# Minibinder mutants against a Psychrobacter EF-hand protein

The starting design is a 91-residue minibinder directed at an EF-hand domain-containing protein from Psychrobacter, possibly just one domain of it. All structures and binding outcomes here are computed predictions, and none has been measured.

Target sequence: MNDDTKKKFTLLLEELINNAQPESRQIEINLELNKLSPDPFWSDYIFWSNKYVGEDGSINYEEFFDKISEYPKSNEYKTKSRILELAQKLIIRDFSKISEVDIVNEINKLSPDISWTNYLFVDKTCLNNDGSIDNEKFLNKIFKESWNENFR

Starting design: MSKKLNLSEPYKKSMKKLDEAYEEIIKVAEENGGKYDEEAAERIMEKARKEVYEIAEKSGNKIPKYEIDRAVNKALDAIENEIKDKYENKQ

The binder lays helices 1 and 3, and the loop before helix 3, against the target. Its nonpolar side chains gather around the target's F47, W48 and W147. Helix 3 also forms salt bridges with the target's D44, E136, K137 and K144, and helix 1 forms one with the target's E55. Each mutant is built on the running best, initially the starting design, and compared with it.

## 1. N6Q and D19F

The binder's N6, in the first loop, grazes target E55, while D19 in helix 1 grazes target W147 and N148. Together, N6Q and D19F make predicted binding weaker.

Q6 only brushes the target's N18, D56 and G57, and F19 packs against target N148. A polar amide may be a poor partner for a phenyl ring, but either mutation could be responsible.

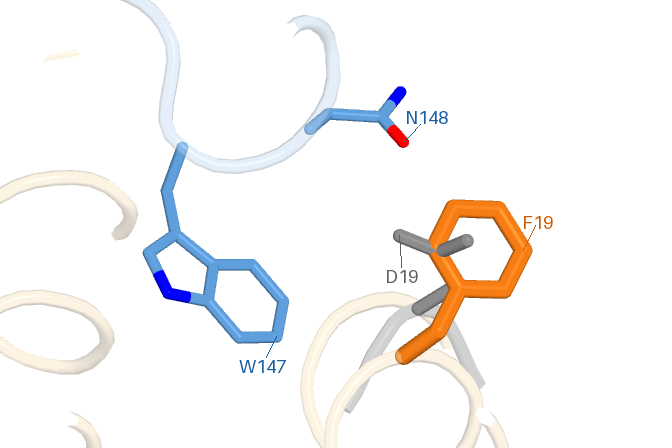
D19F beside target W147 and N148, with the old side chain gray, the new one orange and target residues blue. In every panel, a dashed line is a polar contact in that particular model; the description keeps to bonds found in a majority of the models.

## 2. L7F and Y66D

The binder's L7 in helix 1 rests on target V53, and Y66 in helix 3 lies against target Q26 and N30. With L7F and Y66D, the modelled hold on the target is looser.

F7 reaches the target's I17, V53, G57 and I59. D66 gives up the tyrosine's packing and brings a negative charge near target E23. Repulsion is a plausible cost, although the larger residue at position 7 may also contribute.

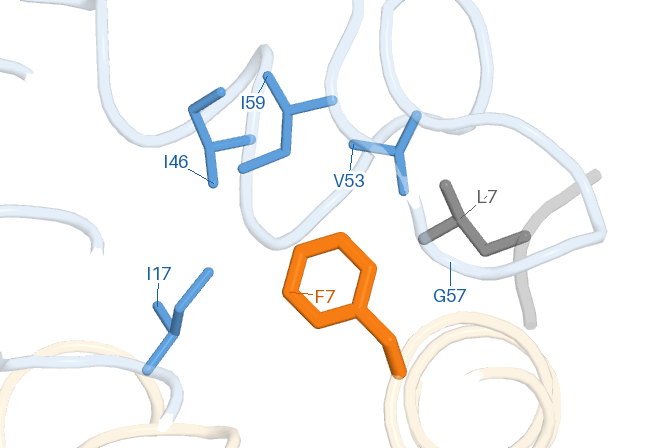
L7F among target I17, I46, V53, G57 and I59, with the old binder overlaid on the new pose.

## 3. Y22K

The binder's Y22, in helix 1, leans on target W147. Under Y22K, predicted binding is essentially unaffected, and the starting design remains the running best.

K22 still meets W147, though binder M15 loses contact with target W48. Lysine's long hydrocarbon stem can probably stand in for the ring here.

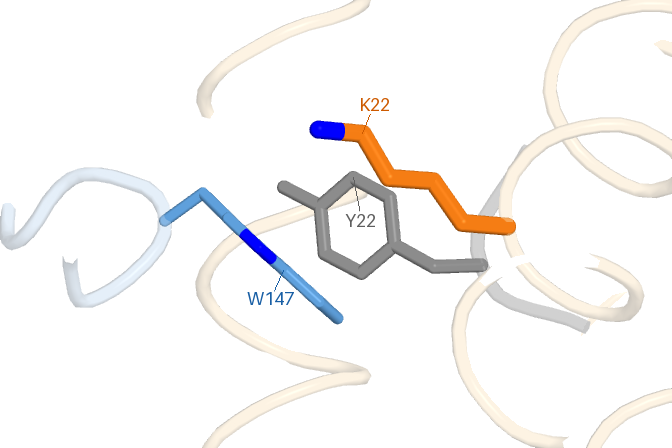
Y22K next to target W147.

## 4. R70V

From helix 3, the binder's R70 hydrogen-bonds to target S43 and forms salt bridges with target D44 and E136. R70V makes computed binding weaker.

No reliable bound arrangement emerges, so the contacts of V70 cannot be read. A short, uncharged valine cannot supply any of the arginine's polar bonds, which likely explains the decline.

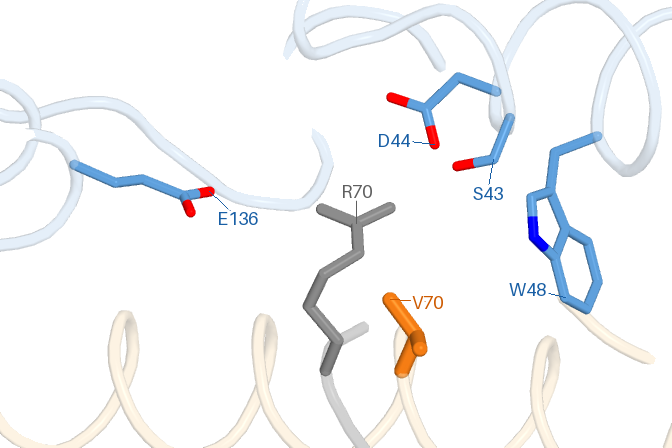
R70V with target S43, D44, W48 and E136.

## 5. L18F and N61D

The binder's L18 in helix 1 touches both target W48 and W147, while the loop residue N61 has no consistent partner. L18F with N61D leaves the expected hold about as tight as before, and neither is kept.

F18 meets the same two tryptophans, and D61 just skims target Q26. Binder Y11 gains contact with target S49 as binder M15 loses target W48, so the packing seems to be rearranged without net benefit.

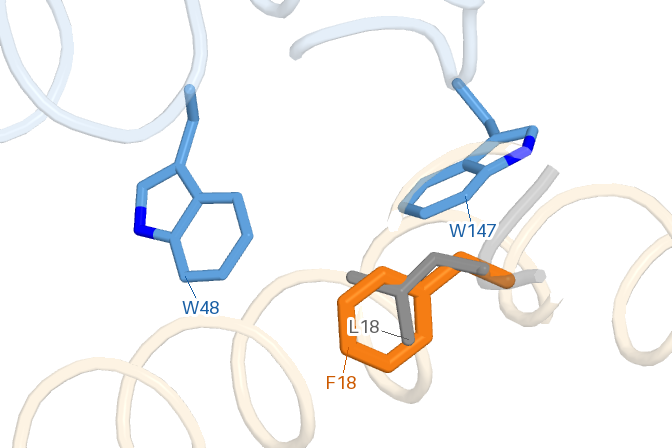
L18F alongside target W48 and W147.

## 6. Y11M

The binder's Y11, in helix 1, makes only glancing contact with target I46 and F47. Under Y11M, predicted binding is better, and this mutant becomes the running best.

M11 settles against the target's F47, W48 and S49. In addition, binder S14 now meets target W48, and binder K62 hydrogen-bonds to target N18. Flexible methionine probably follows this surface more closely than a rigid ring can.

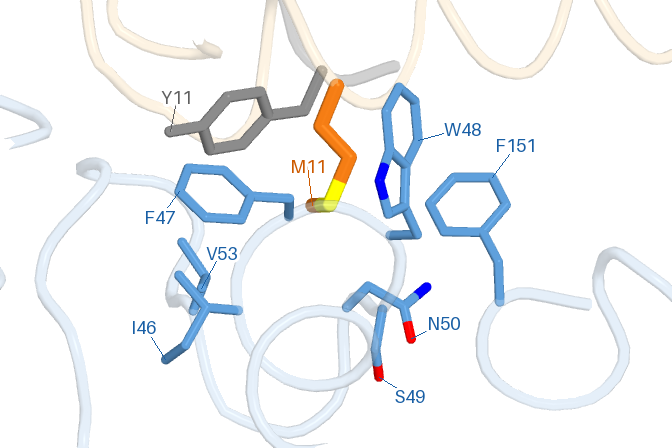
Y11M near target I46, F47, W48, S49 and N50.

## 7. R70H

The binder's R70 links helix 3 to the target's S43, D44 and E136. R70H makes predicted binding much weaker.

H70 manages only a hydrogen bond to E136. Binder L18 and E67 stop packing against target W48, and the bond from binder K62 to target N18 disappears. Histidine is shorter than arginine and mostly neutral, so this result and the valine one both suggest that the acidic pair needs a long, positive side chain.

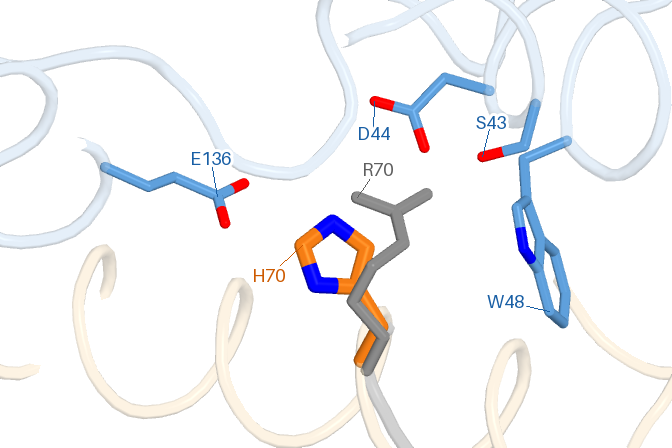
R70H with target S43, D44, W48 and E136.

## 8. E67Y

The binder's E67 in helix 3 hydrogen-bonds to target S43 and W48 and lies against target F47 and W48, despite sitting near the like charge of target D44. After E67Y, the computed hold is looser.

Y67 spreads over the target's L16, N30, W42, S43 and F47 and hydrogen-bonds to N30. Both original hydrogen bonds are gone, however, and binder I63 and Y66 lose target F47 and Q26 respectively. The broader contact apparently cannot replace the glutamate's specific bonds.

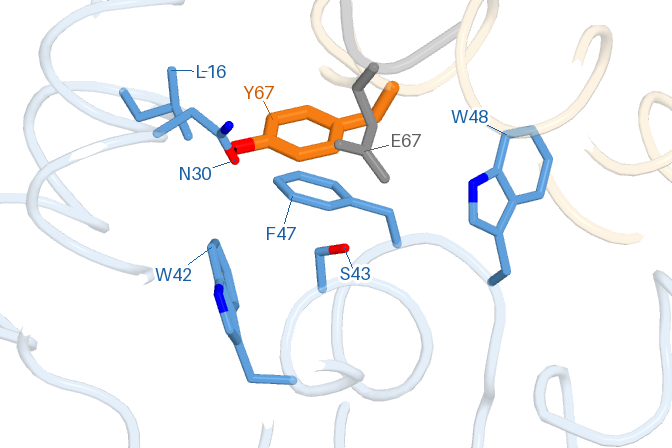
E67Y among target L16, N30, W42, S43, F47 and W48.

## 9. I63W

The binder's I63, in the loop before helix 3, sits against target F47 and W48. Under I63W, modelled binding is worse.

W63 retains only F47. Binder S14 and E67 also lose their packing with target W48, and binder K62 loses its bond to target N18. The indole is probably too bulky for a spot that isoleucine fits.

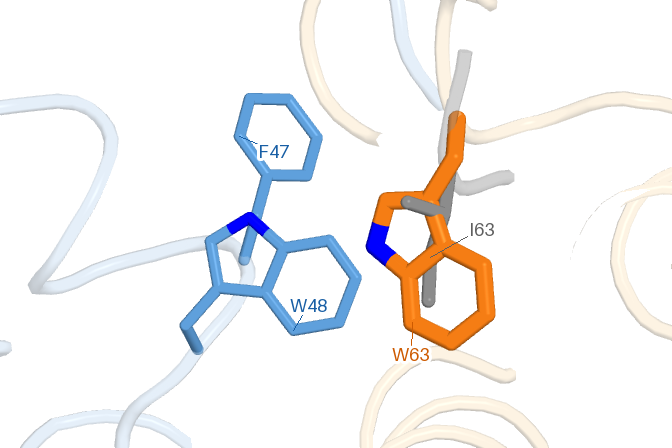
I63W beside target F47 and W48.

## 10. A78L

The binder's A78, in helix 3, touches target W147. A78L makes predicted binding stronger and joins Y11M in the running best.

L78 reaches the target's N140, E145, N150 and F151. Binder K74 gains packing with N150 and F151 and a hydrogen bond to N150, while binder D19 loses one to target N148. Leucine seems to fill space that alanine leaves empty.

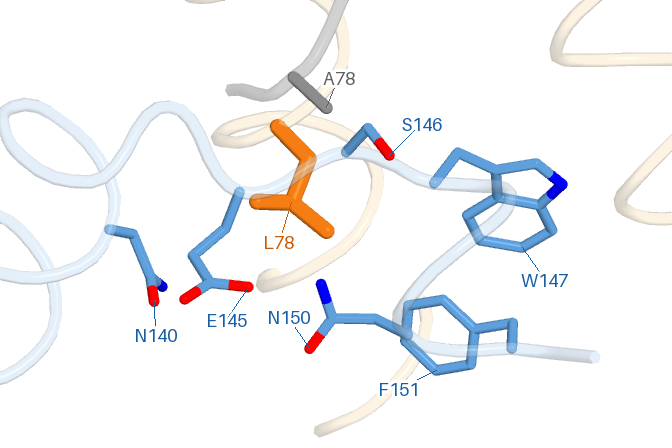
A78L among target N140, E145, S146, W147, N150 and F151.

## 11. P64V

The binder's loop residue P64 nestles against target L16, Q26 and F47. With P64V, the predicted hold is far looser.

V64 keeps L16 and Q26 but not F47. Binder I63 also loses F47, binder K62 its bond to target N18, and binder L7 its contact with target V53. Proline restricts the backbone, so these scattered losses may reflect a loop that no longer keeps its shape.

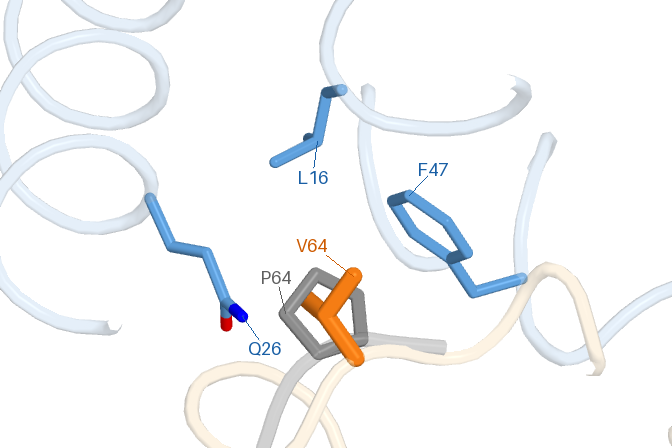
P64V next to target L16, Q26 and F47.

## 12. A71Q

The binder's A71, in helix 3, rests against target W48. Under A71Q, expected binding is about the same, and the running best is unchanged.

Q71 spans target W48 and W147, while binder M11 gains contact with W48 and binder M15 with W147. In exchange, binder L18 loses W48 and binder K74 lets go of target N150. The gains and losses appear to cancel.

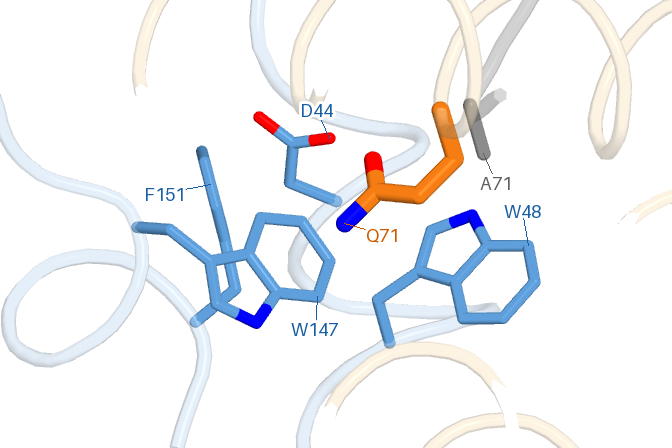
A71Q with target D44, W48, W147 and F151.

## 13. I63Q and Q91N

The binder's I63 contacts target F47 and W48, and its last residue, Q91, hydrogen-bonds to target K144. I63Q and Q91N together make computed binding much weaker.

Q63 still touches both rings and adds a hydrogen bond to the F47 backbone, while N91 finds no lasting partner. Binder M11 gains target W48, but binder Y66 loses its packing with target Q26 and its bond to target N30. A polar amide may suit the aromatic patch poorly, though its effect cannot be separated from that of Q91N.

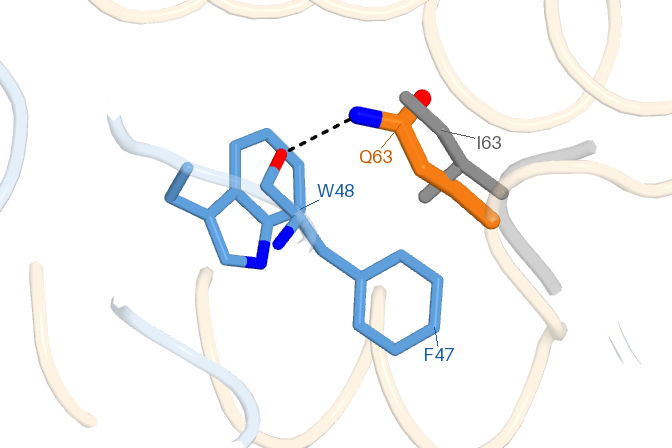
I63Q beside target F47 and W48.

## 14. L7Y

The binder's L7 packs against V53 in a target loop. L7Y loosens the modelled hold.

Y7 keeps V53, adds target G57 and hydrogen-bonds to the backbone of target I46, while binder L78 picks up target S146. These contacts do not explain the decline. Both mutants with a ring at position 7 fare worse, which hints that leucine's size fits better.

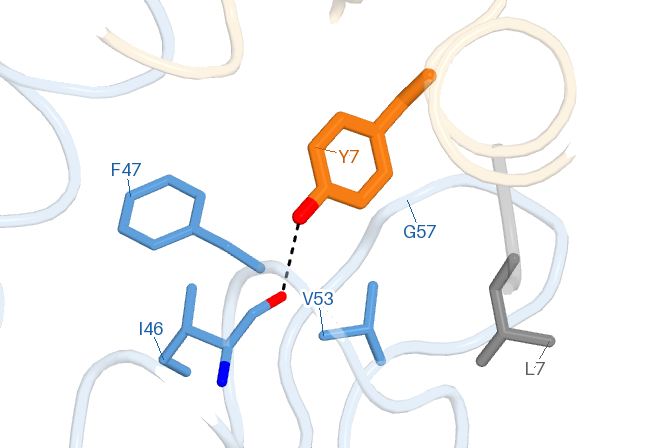
L7Y among target I46, F47, V53 and G57, with the old binder overlaid on the new pose.

## 15. N61R

The binder's loop residue N61 only skims target Q26 in the running best. Under N61R, predicted binding is worse.

R61 has no persistent contact with the target, so the interface offers no clear explanation.

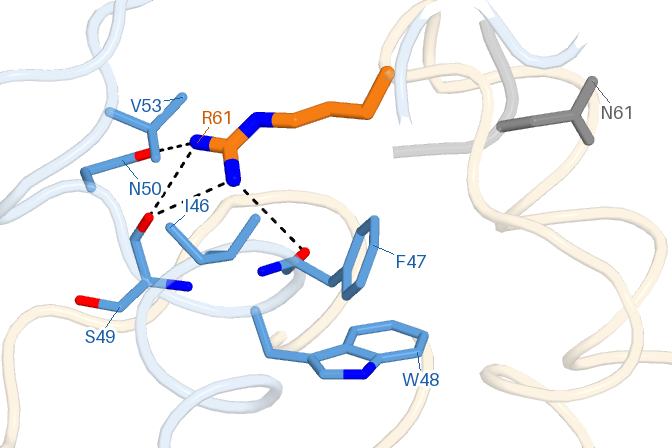
N61R with target I46, F47, W48, S49, N50 and V53, the old binder overlaid on the new pose.

## 16. A71Q and E82D

In helix 3, the binder's A71 touches target W48, while E82 lies against target S146 and hydrogen-bonds to the backbone of target W147. A71Q with E82D makes predicted binding stronger, and both enter the running best.

Q71 again spans the two tryptophans. D82 keeps the glutamate's contacts and adds a hydrogen bond to S146. Binder M11 and M15 gain packing, while binder L18 and K74 lose some. Since A71Q alone changes little on the same background, E82D appears to tip the balance, perhaps by placing its carboxylate better. Whether it needs Q71 is untested.

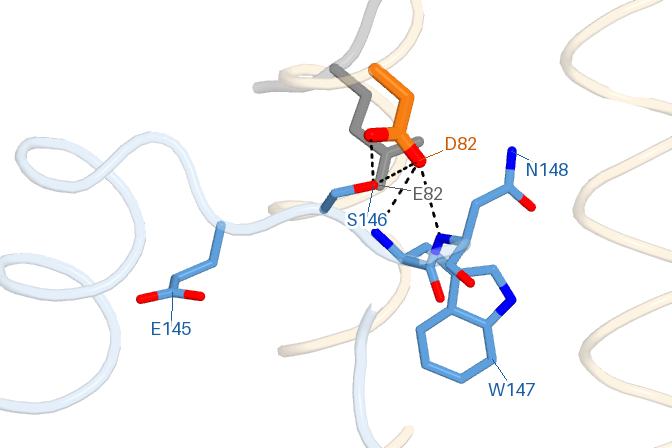
E82D near target E145, S146, W147 and N148.

## 17. E67I

The binder's E67 hydrogen-bonds to target S43 and W48 and packs against target F47 and W48. With E67I, the expected hold is much looser.

I67 preserves the packing but can form neither bond. Binder Q71 gains a hydrogen bond to W48, while binder M15, Y22 and Y66 each lose a contact. As with tyrosine, losing the glutamate's bonds seems to outweigh any relief from repulsion by target D44.

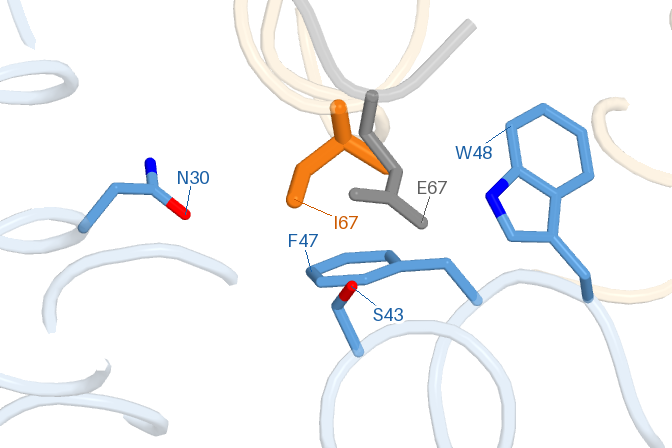
E67I with target N30, S43, F47 and W48.

## 18. L78K and D82Y

The binder's L78 is surrounded by target N140, E145, S146, W147 and N150, and D82 hydrogen-bonds to target S146 and the W147 backbone. Under L78K and D82Y, computed binding is far worse.

K78 bonds to the E145 backbone but packs only against W147, and Y82 has no stable partner. Binder Y22 also loses target N148, although binder M15 and N81 make new contacts. Both the lost leucine packing and the lost aspartate bonds could matter, and their shares are unknown.

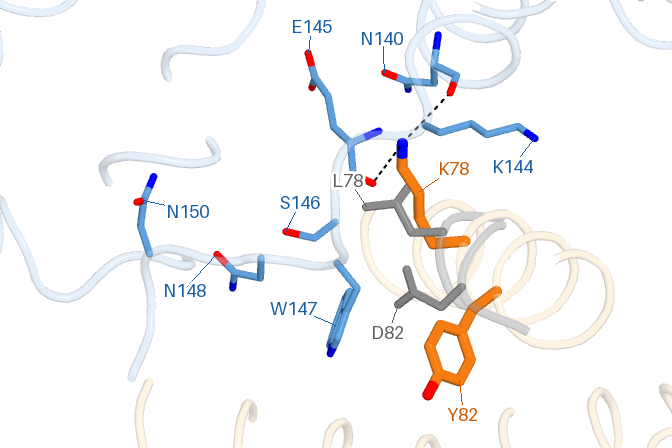
L78K and D82Y among target N140, K144, E145, S146, W147, N148 and N150.

## The final design

The best design overall is mutant 16, carrying Y11M, A71Q, A78L and E82D. It is predicted to bind far better than the starting design, and its interface is modelled with confidence.

Final design: MSKKLNLSEPMKKSMKKLDEAYEEIIKVAEENGGKYDEEAAERIMEKARKEVYEIAEKSGNKIPKYEIDRQVNKALDLIENDIKDKYENKQ

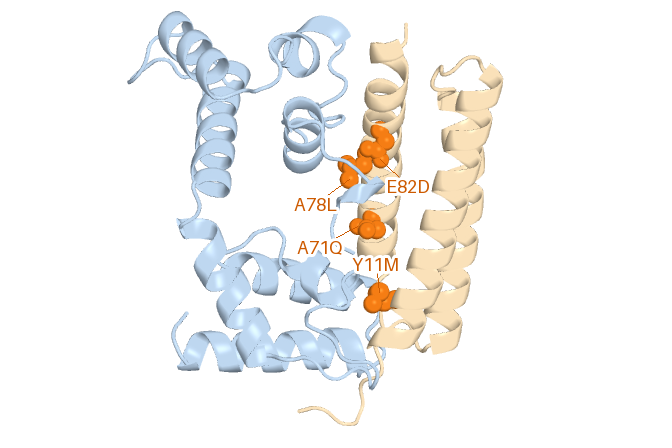
The final complex, with the target pale blue, the binder pale orange and side chains that differ from the start as orange spheres.

## What this target wants from a binder

The predictions favor close-fitting, mostly nonpolar side chains around the target's F47, W48 and W147. On the binder, that means flexible methionine at 11, isoleucine at 63 and proline at 64, with leucine at 78 filling the space beside target W147.

They also favor specific polar partners along helix 3: glutamate at 67 for target S43 and W48, arginine at 70 for target D44 and E136, and aspartate at 82, tested alongside glutamine at 71, for target S146 and the W147 backbone. Binder positions 18, 22 and 71 appear more tolerant.

The predictions argue against large rings at binder positions 7, 63 and 67, arginine at 61, and replacing P64, E67 or R70. Evidence from paired mutations also cautions against an acid at 66, near target E23. Extra contacts are not enough in these models, especially when they cost an existing hydrogen bond or disturb neighboring packing.